Client: The target is a divalent cation tolerance protein from Streptomycetaceae, with this sequence: MSDEARILTVLTTTDDEAKARELAAGAIRQRVAACAQISAPVTSVYRWEGEVQSDPEWQVLFKTGEARYDDLEAYIRQAHDYDVPEIIATRVVRGGADYLAWVVEETSAPGT

The starting design is an 85-residue minibinder: GLSPAEEAAEEAQRERRARYRNLALAIIENDPAGAASEEDRETLRRIAERYESGEGINYASSRGDHKALKRLARKYGQDHLLRLV

What is the site like?

Consultant: Largely acidic and aromatic. The target's loops supply Asp15, Glu49, Asp81, Tyr82 and Asp83, its strands supply Tyr46, Trp48, Asp55 and Glu57, and a helix adds Ala74, Arg77 and Gln78. The binder meets them with three helices and a loop. Every structure here is modelled, and every verdict on binding is a prediction drawn from it, not a measurement.

Client: With the starting design as the baseline, what do p.Ala12Pro and p.Ser62Gln do together?

Consultant: Predicted affinity falls sharply, and the mutant has no reliable docked arrangement. In the baseline, Ala12 in helix 1 rests against the target's Gln78, while Ser62 in helix 3 lies against its Tyr82 and Asp83 and hydrogen-bonds to its Val84 backbone. Proline may disrupt the helix, and glutamine may be too long for a close fit; either could be responsible.

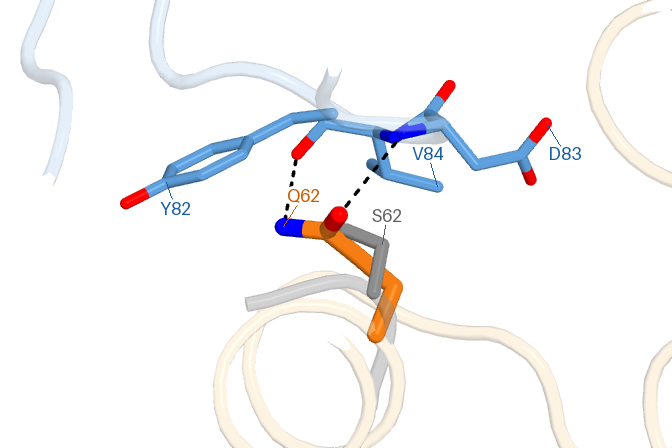
Binder mutation p.Ser62Gln beside target Tyr82, Asp83 and Val84, with the old side chain gray, the new one orange and target residues blue. Throughout, dashed lines are the polar contacts of just the one model drawn; the text follows the consensus of the predictions, so the two can differ.

Client: What about p.Ser61Ala, in helix 3?

Consultant: Predicted affinity holds steady, so the baseline stays. Serine and alanine both only graze the target's Trp48, which suggests the hydroxyl contributes little.

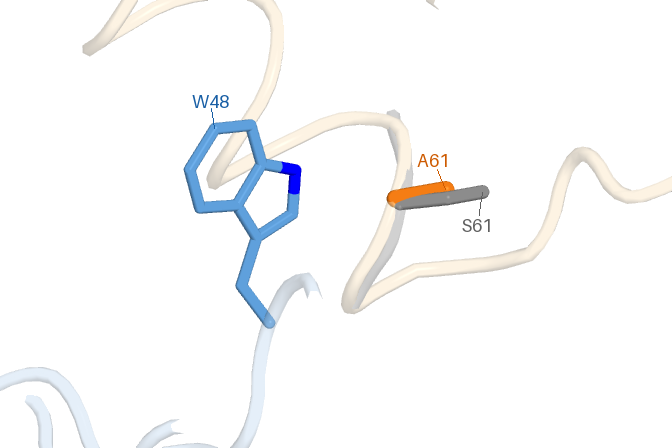
Binder mutation p.Ser61Ala near target Trp48.

Client: And p.Arg17Lys, in helix 1?

Consultant: It is expected to reduce affinity. Lysine keeps arginine's packing and salt bridge with the target's Asp83, and the binder's Gln13 even gains a hydrogen bond to that residue's backbone. The contacts don't explain the drop, though arginine's broad guanidinium group may pair better with the carboxylate.

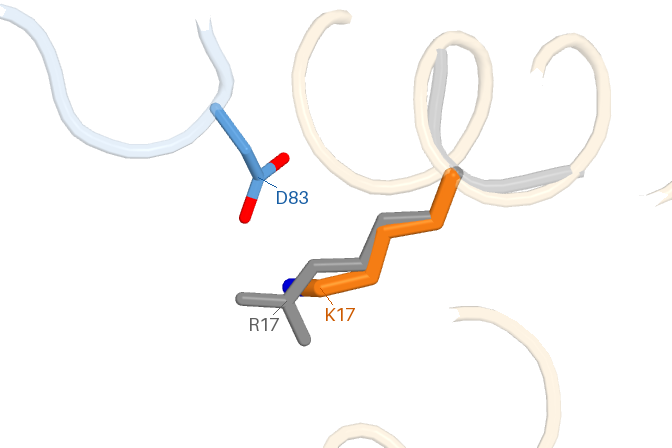
Binder mutation p.Arg17Lys with target Asp83.

Client: How does p.Tyr51Trp fare, in helix 2?

Consultant: Predicted affinity falls. Both rings lie against the target's Asp83, but the binder's Tyr59 now loses its hydrogen bond to the target's Glu57 and picks up contact with Val84. The bulkier indole may be nudging its surroundings out of place.

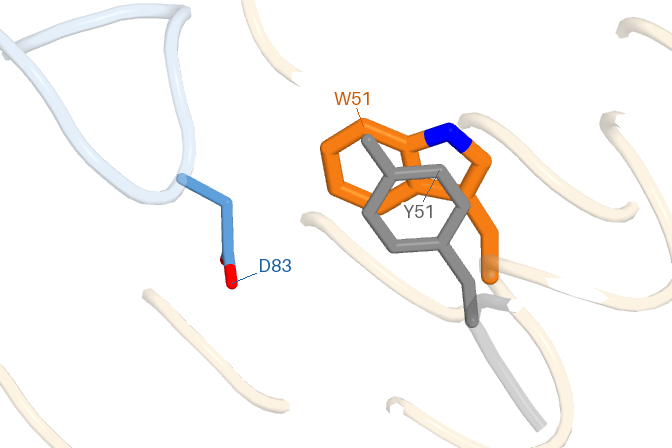
Binder mutation p.Tyr51Trp with target Asp83.

Client: What happens with p.Arg63Lys, in helix 3?

Consultant: Predicted affinity rises, and this mutant becomes the baseline. Like arginine, lysine nestles against the target's Tyr46, Glu57 and Tyr82 and forms a salt bridge with Glu57. It also hydrogen-bonds to the target's Ser44, a plausible source of the gain. A long side chain with a positive tip suits this mix of rings and acid.

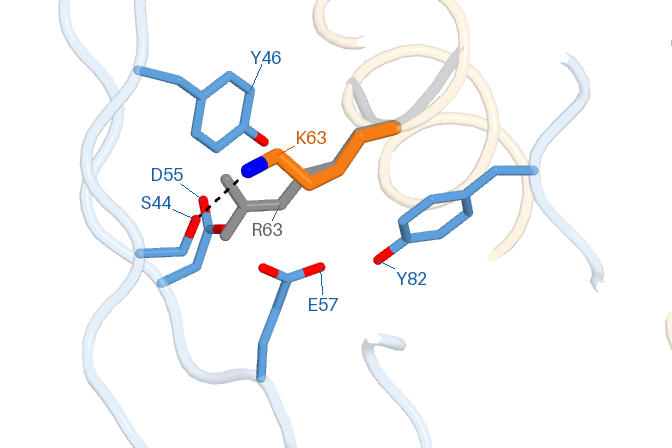
Binder mutation p.Arg63Lys among target Ser44, Tyr46, Asp55, Glu57 and Tyr82.

Client: With Lys63 in place, what does p.Glu6Arg do?

Consultant: It leaves predicted affinity about level and isn't kept. Glu6, early in helix 1, just brushes the target's Ala74. Arginine brings a like charge near the target's Arg77, but at the rim, water probably screens the repulsion.

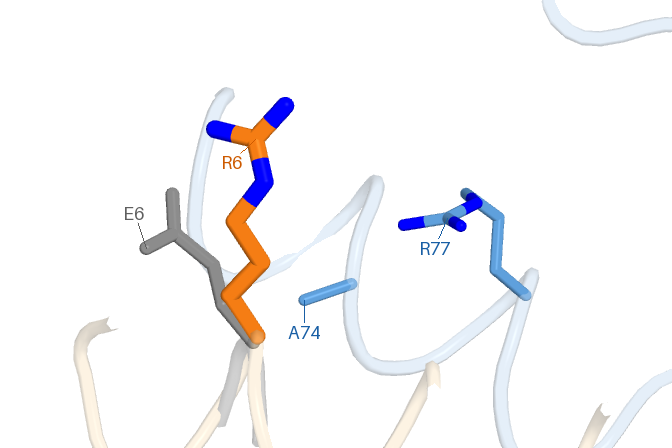
Binder mutation p.Glu6Arg near target Ala74 and Arg77.

Client: Suppose p.Ala9Tyr is paired with p.Ile57Glu?

Consultant: That is expected to reduce affinity greatly. Ala9 in helix 1 fits against the target's Ala74, Arg77 and Gln78; tyrosine engages only Arg77, though with a hydrogen bond. The binder's Ala12 and Arg16 lose packing too, despite new backbone bonds elsewhere. In the binder's loop, Ile57 leans on the target's Asp83, which glutamate scarcely reaches. Crowding and charge repulsion are both plausible, and this mutant can't separate them.

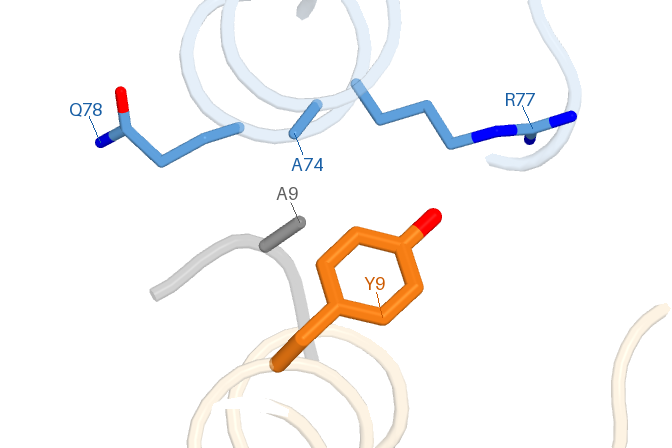
Binder mutation p.Ala9Tyr beside target Ala74, Arg77 and Gln78.

Client: And p.Tyr51Asn with p.Asp65Ala?

Consultant: Predicted affinity falls steeply. Asn51 fails to maintain tyrosine's contact with the target's Asp83, and Ala65 in helix 3 cannot make aspartate's hydrogen bond to the target's Trp48. The binder's Thr43 and Ala68 also leave that ring, and Lys63 loses its bond to the target's Ser44. These losses apparently outweigh removing a negative charge near the target's Glu49, though neither mutation can be singled out.

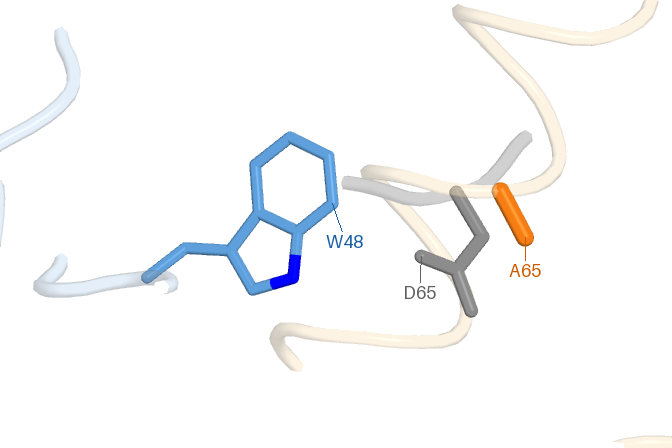
Binder mutation p.Asp65Ala near target Trp48.

Client: What does p.Ala9Tyr do alone?

Consultant: It is expected to reduce affinity, though less than when paired. Tyrosine touches the target's Arg77 but gives up alanine's fit against Ala74 and Gln78, suggesting that a small residue sits better here. The comparison also implies that p.Ile57Glu adds a cost of its own in the pair.

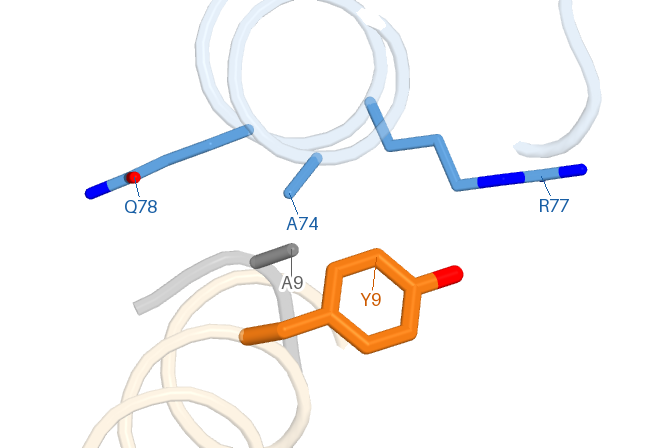
Binder mutation p.Ala9Tyr with target Ala74, Arg77 and Gln78.

Client: How about p.Tyr59Phe, in helix 3?

Consultant: Predicted affinity hardly moves, and tyrosine stays. The hydrogen bond to the target's Thr13 goes, but the ring still lies against its Tyr82, Val84, Pro85 and Glu86, and the binder's Lys63 gains a salt bridge to target Asp55. The hydroxyl seems dispensable.

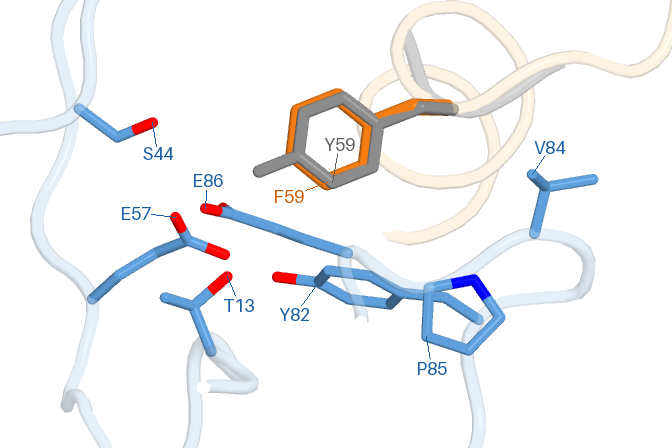
Binder mutation p.Tyr59Phe among target Thr13, Ser44, Glu57, Tyr82, Val84, Pro85 and Glu86.

Client: What comes of p.Lys63Arg together with p.His66Arg?

Consultant: The pair is expected to enhance affinity and becomes the baseline. In helix 3, His66 hydrogen-bonds to the target's Asp15 and Asp81; arginine makes salt bridges with both and still packs against Asp81 and Tyr82. Arg63 keeps lysine's contacts, including target Ser44, and adds a hydrogen bond to Tyr82 and a salt bridge to Asp55.

Since position 63 is back to its original residue, this mutant differs from the start only by p.His66Arg. That mutation therefore accounts for the net gain, probably because a full positive charge suits the aspartates better than mostly neutral histidine.

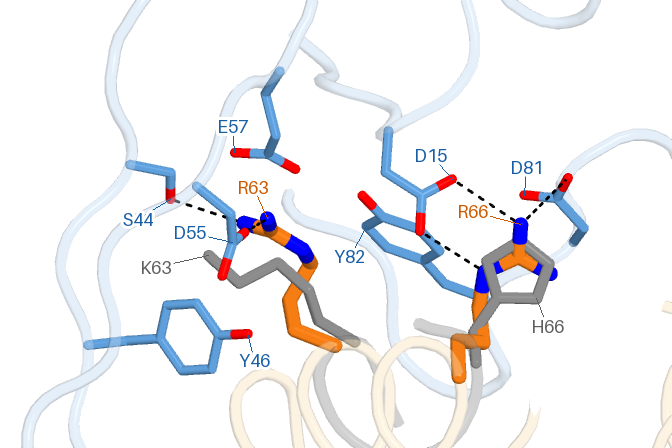
Binder mutations p.Lys63Arg and p.His66Arg among target Asp15, Ser44, Tyr46, Asp55, Glu57, Asp81 and Tyr82.

Client: On that baseline, what about p.Ala12Val and p.Arg63Val?

Consultant: Predicted affinity falls. Val63 still touches the target's Tyr46 and Tyr82 but loses arginine's hydrogen bonds and its salt bridges to Asp55 and Glu57. Val12 keeps alanine's contact with the target's Gln78, yet the binder's Ala9 slips off Arg77 and Gln78. Both the lost charge and the extra bulk in helix 1 could contribute.

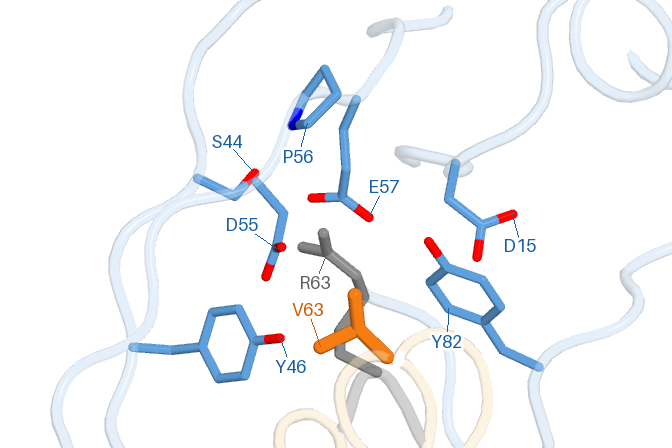
Binder mutation p.Arg63Val among target Asp15, Ser44, Tyr46, Asp55, Pro56, Glu57 and Tyr82.

Client: And p.Arg16Lys, in helix 1?

Consultant: The prediction is a large fall in affinity. Arg16 hydrogen-bonds to the backbone of the target's His80 and Tyr82, packs along Asp81 and Tyr82, and forms a salt bridge with Asp83. Lysine loses the bridge but keeps the rest, and reaches the target's Arg77 backbone as well. So large a drop is hard to read from the contacts alone; arginine's flat, branched tip may fit this loop particularly well.

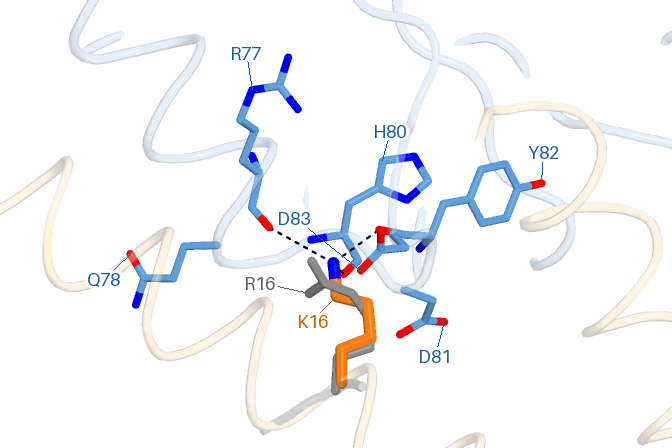
Binder mutation p.Arg16Lys beside target Arg77, Gln78, His80, Asp81, Tyr82 and Asp83.

Client: What does p.Gly64Leu do, in helix 3?

Consultant: It is expected to reduce affinity. Glycine only skims the target's Tyr46 and Trp48, whereas leucine presses against both and Gln53. Other packing appears nearby, but the binder's Arg50 loses its salt bridge to target Glu49, and its Tyr51 and Tyr59 part from target Asp83 and Glu86, respectively. Filling this space probably shifts the binder at a net cost.

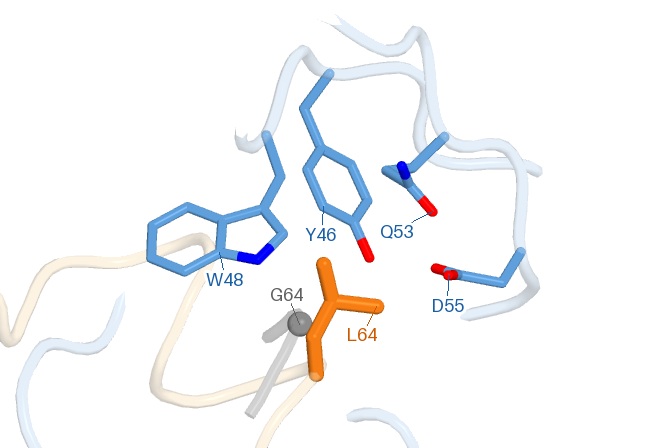
Binder mutation p.Gly64Leu beside target Tyr46, Trp48, Gln53 and Asp55.

Client: How do p.Arg17Asn and p.Ile57Phe fare together?

Consultant: Predicted affinity falls a long way. Short, neutral Asn17 gives up the salt bridge to the target's Asp83 and hardly meets it, while Phe57 packs there as isoleucine does. The binder's Arg16 also loses its hold on target Tyr82 and Asp83. A loosened grip on this loop is the likely cause, but the blame can't be divided.

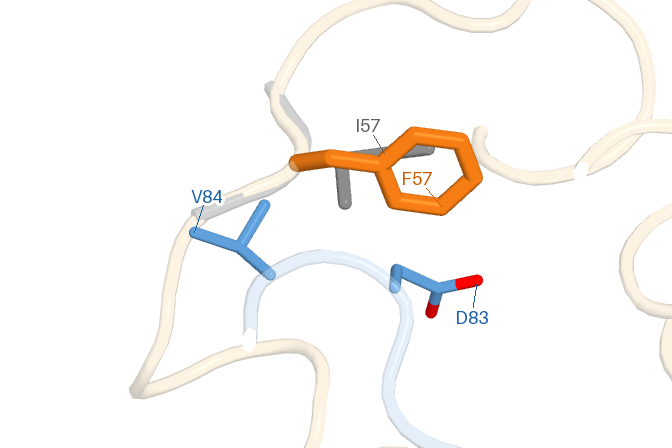
Binder mutation p.Ile57Phe near target Asp83 and Val84.

Client: What about p.Glu10Val, in helix 1?

Consultant: Predicted affinity is essentially unchanged, so the baseline stands. Glutamate has only a glancing contact with the target's Arg77 here, and valine has no lasting one, so there seems little to lose.

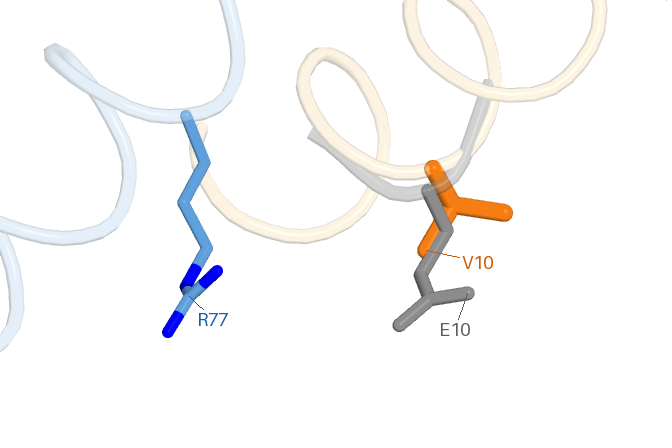
Binder mutation p.Glu10Val near target Arg77.

Client: And p.Ile57Met, in the binder's loop?

Consultant: Predicted affinity rises, making this the baseline. Methionine lies against the target's Asp83 just as isoleucine does, so the differences appear elsewhere. The binder's Gln13 and Arg63 gain hydrogen bonds to the target's backbone at Asp83 and Pro56, respectively, and Tyr59 gains one to target Ser44. Meanwhile, the binder's Arg16 and Lys70 lose salt bridges to target Asp83 and Asp15, and Tyr51 leaves Asp83. The trade doesn't clearly explain the gain, but a flexible, unbranched side chain may let the interface settle better.

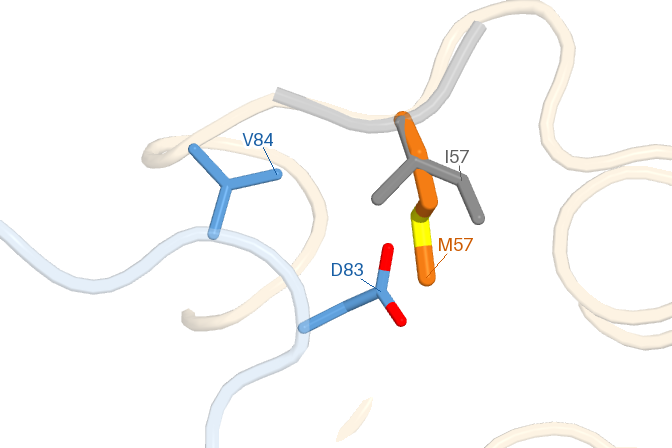
Binder mutation p.Ile57Met near target Asp83 and Val84.

Client: With Met57 in place, what do p.Asp65Met and p.Lys67Gln do, both in helix 3?

Consultant: They are expected to reduce affinity. Met65 swaps a hydrogen bond to the target's Trp48 for packing. Gln67 still touches the target's Asp55 and bonds to Asp15, but lacks lysine's salt bridge to Asp55 and hydrogen bond to Gln53. The binder's Arg50 loses a salt bridge as its Lys70 regains one. The new contacts seem a poor exchange, though either mutation could be the cause.

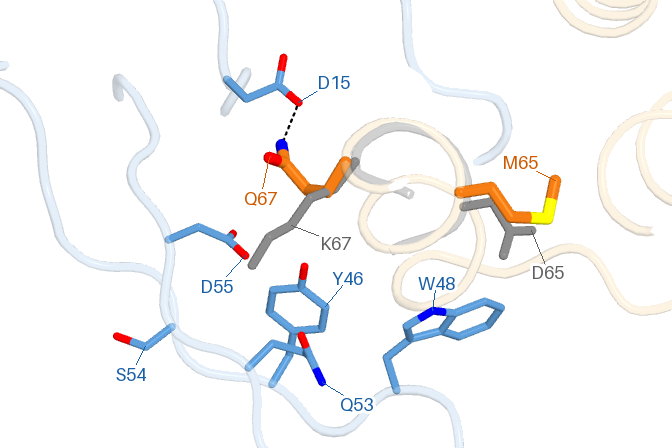
Binder mutations p.Lys67Gln and p.Asp65Met among target Asp15, Tyr46, Trp48, Gln53, Ser54 and Asp55.

Client: Which design comes out best overall?

Consultant: The one carrying p.Ile57Met and p.His66Arg. Its predicted affinity is far above the start's, and its interface is modelled with confidence. Its sequence is: GLSPAEEAAEEAQRERRARYRNLALAIIENDPAGAASEEDRETLRRIAERYESGEGMNYASSRGDRKALKRLARKYGQDHLLRLV

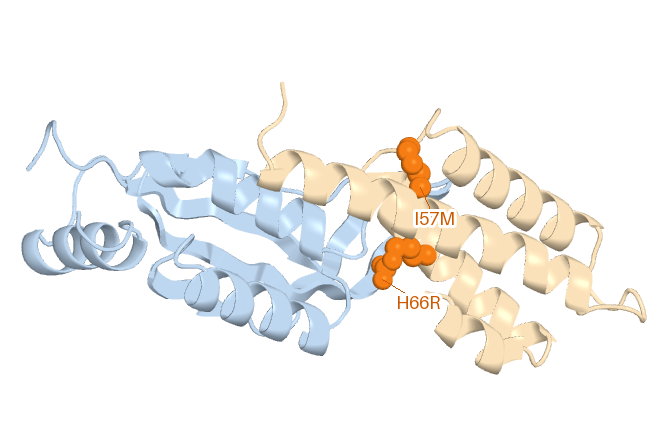
The whole final complex, with the target pale blue, the binder pale orange and side chains that differ from the start as orange spheres.

Client: So what does this target want from a binder?

Consultant: The predictions favor long, positive side chains facing its acids. That means arginine at binder positions 16 and 17, on the target's loop around Asp83, and at 66, between its Asp15 and Asp81. Arginine or lysine at 63 can reach target Glu57 while lying against Tyr46 and Tyr82. They also favor methionine over isoleucine at binder position 57, tyrosine at 51, and small residues at 9 and 64, while either tyrosine or phenylalanine serves at 59.

The binder's Ala12, Ser62, Asp65 and Lys67 look worth keeping, though that evidence comes only from paired mutations, and positions 6, 10 and 61 tolerate the changes tried. The predictions argue against lysine at 16 or 17, bulk where the helices sit close to the target and, more tentatively, an acid at 57 facing the target's Asp83.